Target, an HTH cro/C1-type domain-containing protein: MRTRIKEFRARHDLTQVDLTRMVNVRRETIVFLEKGEYNPPLKLAAKISYQFHEPIEVVFLFDSDELH

Starting nanobody (VHH): QVQLVESGGGLVQAGGSLRLSCAASGNIYKIMRMGWYRQTPGSQRELVATIRYREKYYAGNTNYVDSVKGRFTISGDNAKNTVYLQMSSLKPEDTAVYYCNLLAEYSRSREYGSYWGQGTQVTVSS

Backbone model:
Amino acid sequence: MRTRIKEFRARHDLTQVDLTRMVNVRRETIVFLEKGEYNPPLKLAAKISYQFHEPIEVVFLFDSDELH
Amino acid sequence: QVQLVESGGGLVQAGGSLRLSCAASGNIYKIMRMGWYRQTPGSQRELVATIRYREKYYAGNTNYVDSVKGRFTISGDNAKNTVYLQMSSLKPEDTAVYYCNLLAEYSRSREYGSYWGQGTQVTVSS
Repeated sequence: MRTRIKEFRARHDLTQVDLTRMVNVRRETIVFLEKGEYNPPLKLAAKISYQFHEPIEVVFLFDSDELH
Repeated sequence: QVQLVESGGGLVQAGGSLRLSCAASGNIYKIMRMGWYRQTPGSQRELVATIRYREKYYAGNTNYVDSVKGRFTISGDNAKNTVYLQMSSLKPEDTAVYYCNLLAEYSRSREYGSYWGQGTQVTVSS
């Protein structure tokens, strides 16, 4: 899974720390999400996307290989 | 319990100026960032400018969208929990509803709340 979290954070002038406190997770969670090394629960993905005013599928991108 | 009240919007001719104000009130523990967004019908809210608090004699960290750099200035009054947007050299494409946004710690738990005003209309006629 790939994400556009870093792109949208920059667009909204938000740091990783800001985002972690807005969605109430540890900073490591956001770091791993931005690296594509963590698949978030649906609610967390929705909360992050909500802060950016974007649909989940715009922020969180699955390769076709991942959608067996 | 947190309220944001925008003021200063209105109708102005192209090339003109407006100053928007946003006052935050209520049970605010610690302000991290204030800012302005704008929105036209059928579009997403766009970030316009942000300011992060520092000590008064240091300039606050500010950020602007490229389309307003050099024309808009964001500033703050820490004592009044108020942020201003000085808008100069206004263009018709600046026509939008302008929303104030506040990021603040909700409590000593260090959780953030994101709060929005009701918006103020800015209309720039050609």

The site on the target combines helical residues (Arg11, His12, Val17, Asp18, Arg21, Met22, Val23 and Gln51) with loop residues (Asp13, Leu14, Thr15, Asn24, His53 and Glu54). All other residues named here are the nanobody's, numbered sequentially along the chain rather than by an antibody scheme. Every structure and every verdict on binding comes from computation, not experiment. Each mutant is made from, and compared with, the best design so far, called the template.

The first mutant changes four CDR3 residues: Leu103Asp, Glu105Tyr, Glu111Asn and Tyr112Met. Leu103 rests on the target's Met22, Glu105 forms a salt bridge with Arg21, Glu111 hydrogen-bonds to Asn24, and Tyr112 lies across Asp18, Arg21 and Met22. Predicted binding is much weaker, and the complex cannot be modelled reliably. Placing a charge against methionine while removing a salt bridge is plausibly costly.

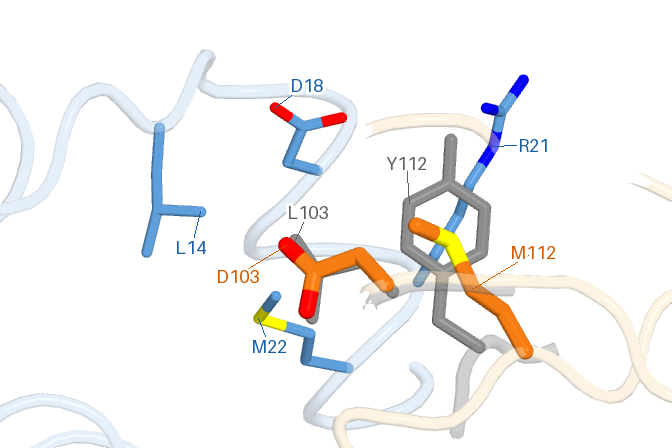
Tyr112Met and Leu103Asp near the target's Leu14, Asp18, Arg21 and Met22, with old side chains gray, new ones orange and target residues blue. Only one of the repeated predictions is pictured each time, with dashes for its possible hydrogen bonds; only those that persist from model to model count as bonds in the text.

Arg52Asn is paired with Ser107Tyr. In CDR2, Arg52 hydrogen-bonds to the backbone of the target's Asp13 and forms a salt bridge with Asp18, while Ser107 has no lasting contact. The pair is predicted to be deleterious. Neither new residue engages the target, and although the nanobody's Arg54 picks up Asp18, it apparently cannot make up for Arg52.

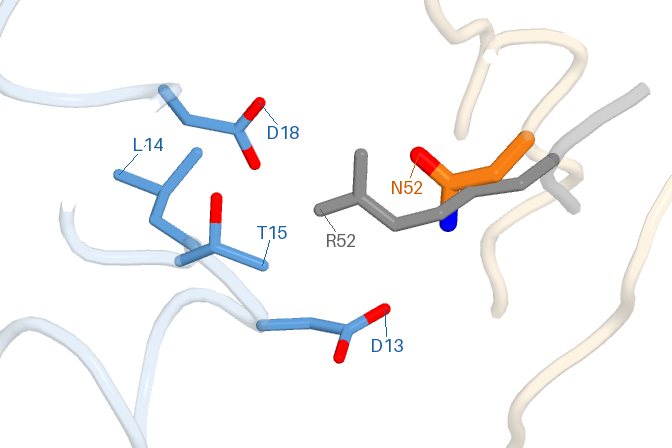
Arg52Asn beside the target's Asp13, Thr15 and Asp18.

Arg52His replaces the same arginine, together with Arg110Ser, which removes a positive charge close to the target's Arg21. Predicted binding is weaker, with no dependable placement of the nanobody. Any relief from repulsion seems outweighed by swapping in a shorter, mostly uncharged histidine.

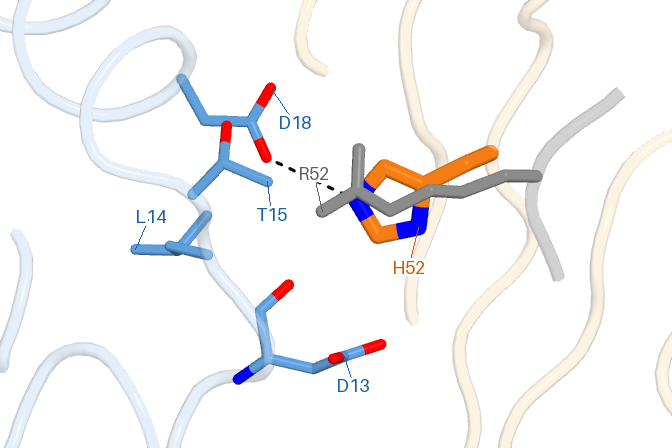
Arg52His beside the target's Asp13, Thr15 and Asp18.

Thr50Tyr and Leu103Met alter a hydrogen-bond partner of the target's Asp13 and a hydrophobic neighbor of Met22. Together they are predicted to be neutral, so the template stands. Tyr50 keeps the hydrogen bond and Met103 reaches Leu14 as well as Met22. Framework contacts shift and Arg52 loses its bond to the Asp13 backbone, so gains and losses may cancel.

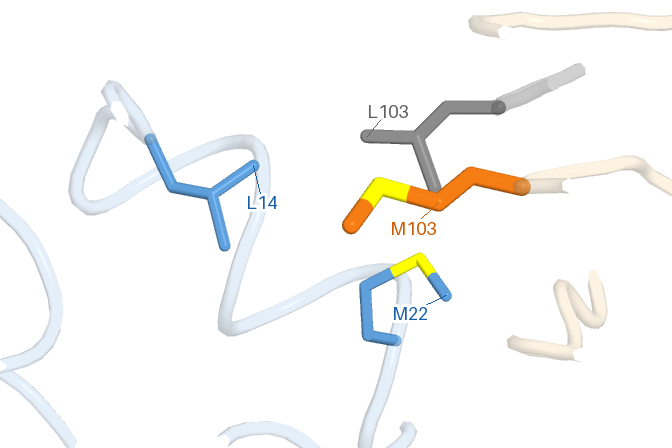
Leu103Met with the target's Leu14 and Met22.

Next come Arg33Gln and Tyr112Phe. Arg33, in CDR1, hydrogen-bonds to the backbone of the target's His12 and Asp13, and Tyr112 covers Asp18, Arg21 and Met22. The mutant is predicted to be strongly deleterious, and its binding mode is uncertain. Phenylalanine keeps the ring, which casts suspicion on the loss of Arg33, though the missing hydroxyl could also matter.

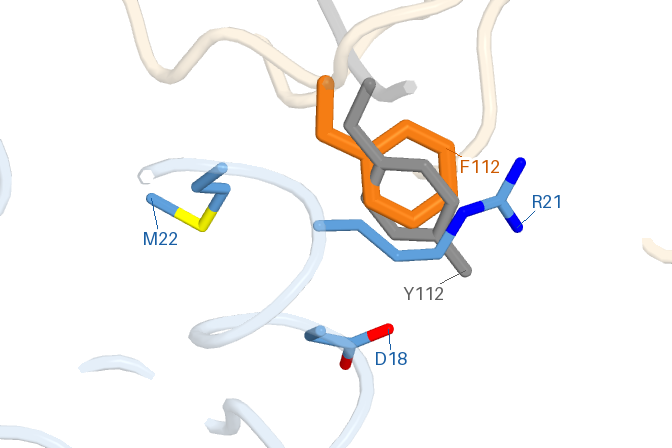
Tyr112Phe with the target's Asp18, Arg21 and Met22.

Tyr112Asn changes that tyrosine again, alongside Ser114Leu at a position that only grazes the target's Met22 and Gln51. Predicted binding is far weaker, and no reliable complex emerges. Asparagine is probably too short to cover the helix as tyrosine does.

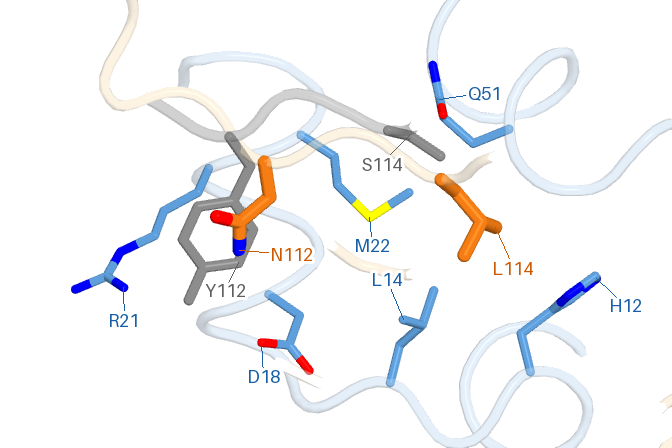
Tyr112Asn and Ser114Leu near the target's His12, Asp18, Arg21, Met22 and Gln51.

Another mutant combines Met32Asn, Thr50Leu, Arg52Val and Leu103Ile. Met32 has no stable contact, Thr50 and Arg52 hold the target's Asp13 and Asp18, and Leu103 meets Met22. The set is predicted to be highly deleterious, leaving the nanobody's position unresolved. The likely cause is that leucine and valine offer the two aspartates neither hydrogen bonds nor a countercharge.

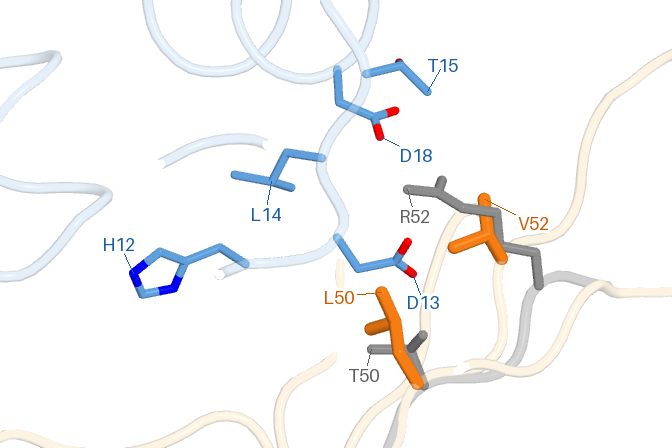
Arg52Val and Thr50Leu, overlaid on the template's pose, near the target's Asp13 and Asp18.

Leu103Ile returns with Glu111Asp, changing the residues that contact the target's Met22 and Asn24. Predicted binding is essentially unchanged, and neither mutation is kept. Ile103 still sits against Met22, while the shorter Asp111 loses the hydrogen bond to Asn24, suggesting that this bond contributes little.

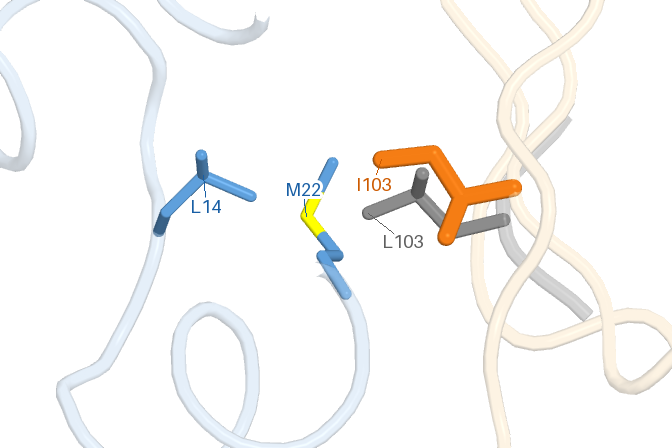
Leu103Ile with the target's Leu14 and Met22.

Met32Ser, Glu55Lys, Glu111Asn and Ser114Trp are introduced together. Met32 and Glu55 have no steady partners, Glu111 bonds to the target's Asn24, and Ser114 skims Met22 and Gln51. The combination is predicted to be beneficial and becomes the template. Trp114 now lies against His12, Leu14 and Met22, whereas Ser32 and Asn111 make only marginal contact and Lys55 none. Burying a large ring on this largely nonpolar patch is the likeliest explanation, although the mutation is not isolated.

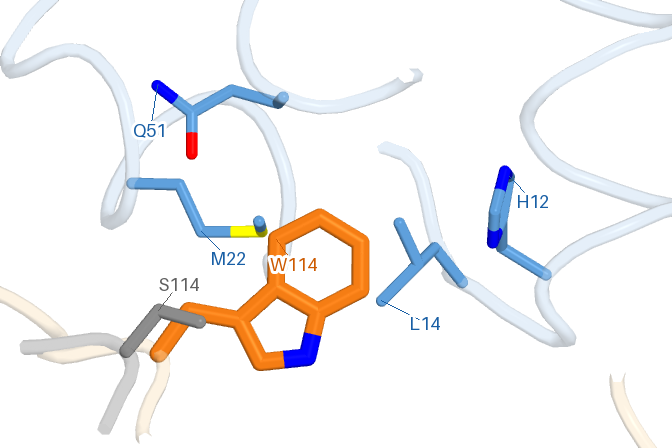
Ser114Trp with the target's His12, Leu14, Met22 and Gln51.

On this template, Thr50Ser is combined with Leu103Ile. Thr50 bonds to and leans on the target's Asp13, and Leu103 now touches Asp18 and Met22. Predicted binding is stronger, and both mutations are carried forward. Ser50 retains the hydrogen bond and Ile103 contacts Leu14 and Met22. Trp114 gains hydrogen bonds to Gln51, and Tyr112 trades its bonds to Arg21 for one to Asp18. Since Leu103Ile appeared earlier in a neutral mutant, the gain may depend on Ser50 or on the neighboring tryptophan.

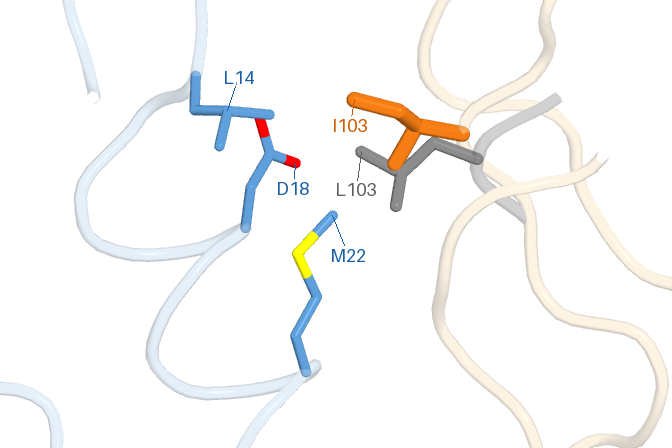
Leu103Ile with the target's Leu14, Asp18 and Met22.

Arg33Ser, Arg52Glu, Ile103Thr and Tyr112His change the residues holding, respectively, the target's His12 backbone, the two aspartates, Leu14 with Met22, and the helix face around Arg21. Predicted binding is very much weaker, with no trustworthy arrangement of the complex. Glu52 would face a like charge at Asp18, but any of the four could contribute.

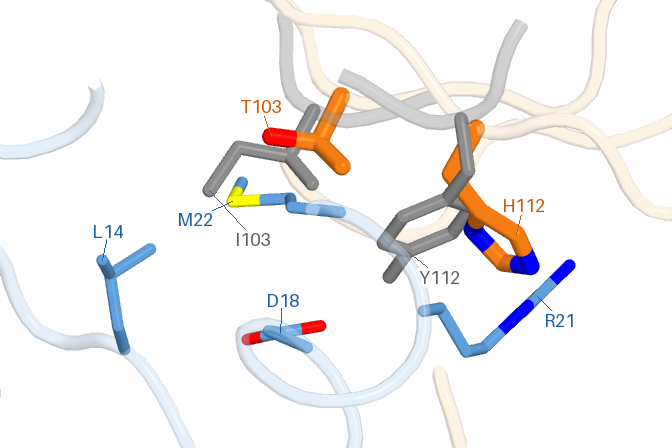
Tyr112His and Ile103Thr, overlaid on the template's pose, near the target's Leu14, Asp18, Arg21 and Met22.

Arg52Asn and Ser107Tyr reappear with Ser109Gly and Trp114Ser. The two serines have no regular contact, Arg52 holds the target's Asp13 and Asp18, and Trp114 spans His12, Leu14, Met22 and Gln51. This mutant is predicted to be strongly deleterious. Asn52, Gly109 and Ser114 merely brush the target, Tyr107 stays clear, and Arg54 again takes over Asp18. The drop is larger than for the first two mutations on the starting design, consistent with the tryptophan mattering.

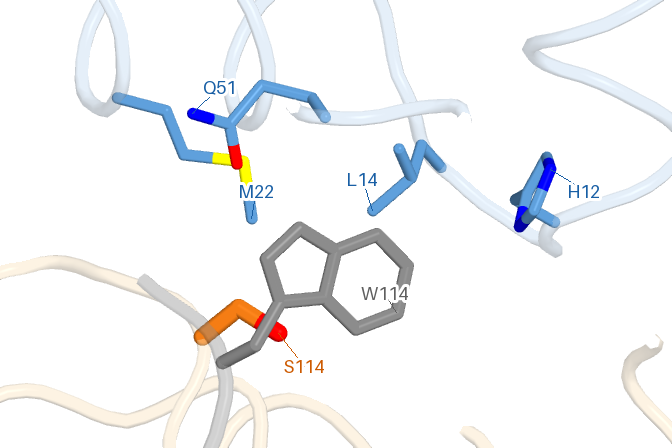
Trp114Ser with the target's His12, Leu14, Met22 and Gln51.

Ser50Thr restores the original partner of the target's Asp13, while Tyr112Arg replaces the ring that covers Asp18, Arg21 and Met22 and bonds to Asp18. Predicted binding is much weaker. Thr50 keeps the hydrogen bond, but Arg112 hardly reaches the target, Ile103 leaves Leu14, and Trp114 loses part of its hold on Gln51. CDR3 appears to sit less snugly, and either mutation could be responsible.

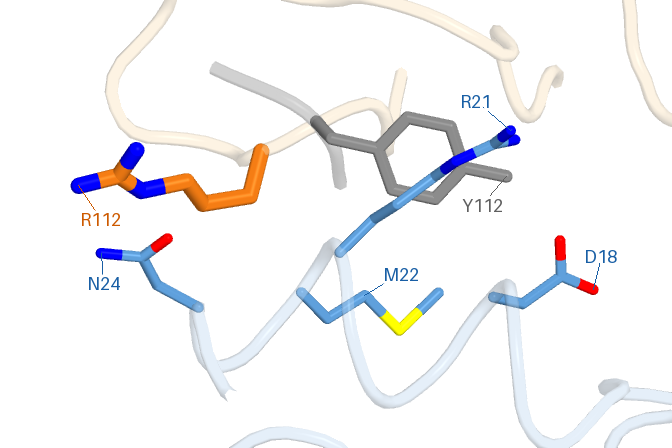
Tyr112Arg near the target's Asp18, Arg21, Met22 and Asn24.

Ser50Thr is also tried with Arg52His, so both CDR2 partners of the target's Asp13 change, along with the salt bridge to Asp18. The pair is predicted to be markedly deleterious. Both new residues hydrogen-bond to Asp13, and His52 also bonds to Asp18, but without a salt bridge. Glu105 parts from Arg21 and Tyr112 from Asp18, suggesting that a change in CDR2 can unsettle CDR3.

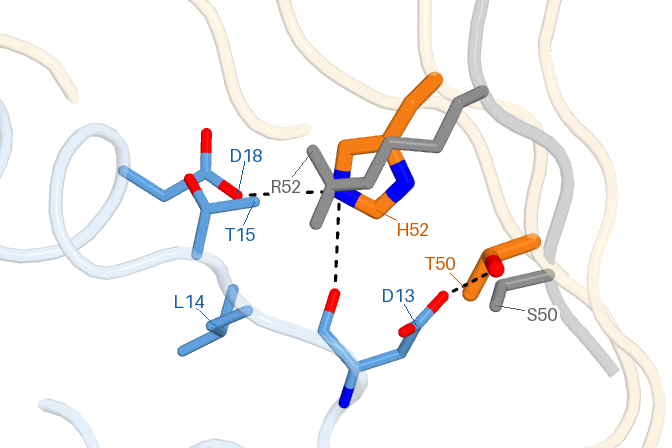
Arg52His and Ser50Thr beside the target's Asp13 and Asp18.

Ser32Asp, Arg52Lys, Tyr112Arg and Trp114Leu follow. Ser32 lies at the edge of the target's Asp18 and Arg21, Arg52 and Tyr112 both bond to Asp18, and Trp114 covers the patch around Leu14. Predicted binding is far weaker, and the docking is unreliable. An acid near Asp18, the loss of Arg52's forked head group and a smaller residue at 114 are all plausible causes.

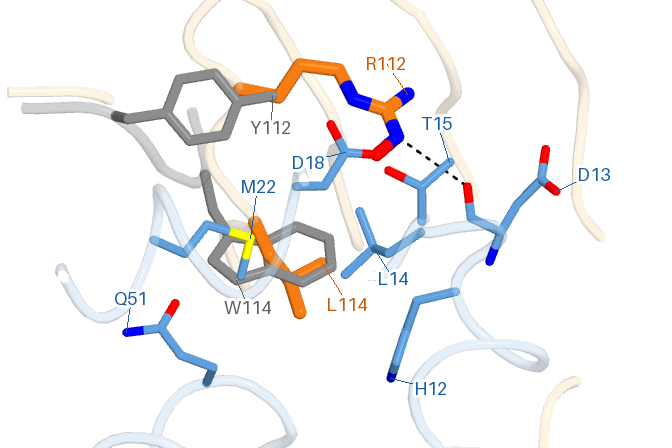
Trp114Leu and Tyr112Arg near the target's His12, Leu14, Asp18, Met22 and Gln51.

Tyr106Leu, at a position with no persistent contact, accompanies Tyr112Arg, which again replaces the ring over the target's Asp18, Arg21 and Met22. The pair is predicted to be beneficial and becomes the template. Arg112 lies along all three residues, forms a salt bridge with Asp18 and makes a backbone-to-backbone hydrogen bond with Arg21, despite their like charges. Ser32 gains a bond to Asp18 and Asn111 one to the Met22 backbone, while Leu106 stays off the target. The same arginine fared poorly with Thr50 and Tyr106, so its fit probably depends on Ser50, on Leu106 shaping the loop, or on both.

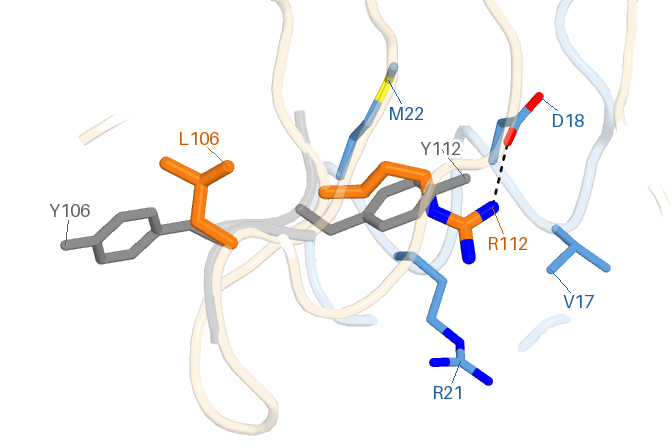
Tyr112Arg and Tyr106Leu with the target's Val17, Asp18, Arg21 and Met22.

Arg52Lys and Ile103Ser change the anchor on the target's Asp13 and Asp18 and the cover over Leu14 and Met22. They are predicted to be strongly deleterious, with no well-defined complex. Lysine keeps the charge but may not bridge two partners as arginine does, and serine gives up nonpolar surface.

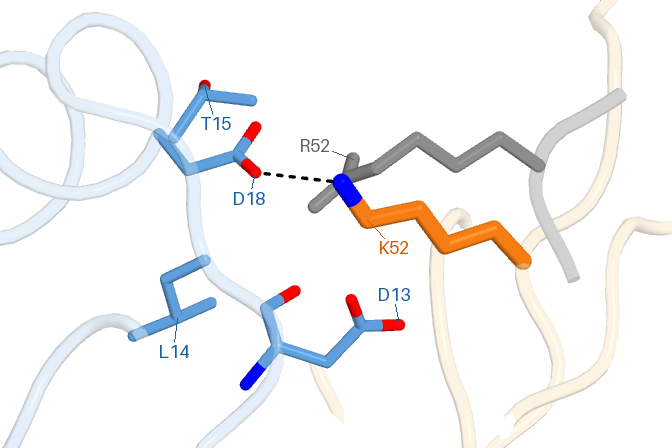
Arg52Lys beside the target's Asp13, Thr15 and Asp18.

The best design carries Met32Ser, Thr50Ser, Glu55Lys, Leu103Ile, Tyr106Leu, Glu111Asn, Tyr112Arg and Ser114Trp. Its interface is modelled with confidence, and its predicted binding is much stronger than that of the starting nanobody.

Its sequence: QVQLVESGGGLVQAGGSLRLSCAASGNIYKISRMGWYRQTPGSQRELVASIRYRKKYYAGNTNYVDSVKGRFTISGDNAKNTVYLQMSSLKPEDTAVYYCNLIAELSRSRNRGWYWGQGTQVTVSS

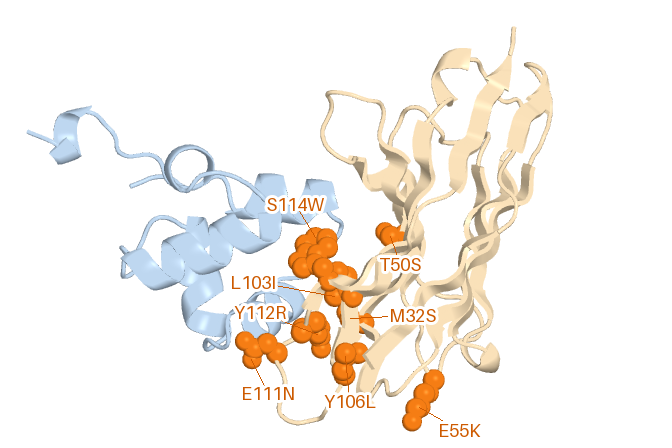
The whole final complex, with the target pale blue, the nanobody pale orange and side chains that differ from the start as orange spheres.

Against this target, the predictions favor polar partners for Asp13 and Asp18 next to a hydrophobic cover for Leu14 and Met22. On the polar side, they favor arginine at 52, since every mutant replacing it fares worse, though always with other mutations present. Position 50 suits a hydroxyl for Asp13, with serine in the best designs. Arg33 and Tyr37 hold the target's His12, and Glu105 pairs with its Arg21.

On the hydrophobic side, they favor tryptophan at 114, reaching from His12 to Gln51, and a nonpolar residue such as isoleucine at 103. Position 112 calls for a long side chain that lies along the helix and can bond to Asp18: tyrosine, or arginine in the company of Ser50 and Leu106. Position 111 appears more forgiving. The predictions argue against polar or charged residues at 103, small residues at 112 or 114, and giving up Arg33 or Arg52.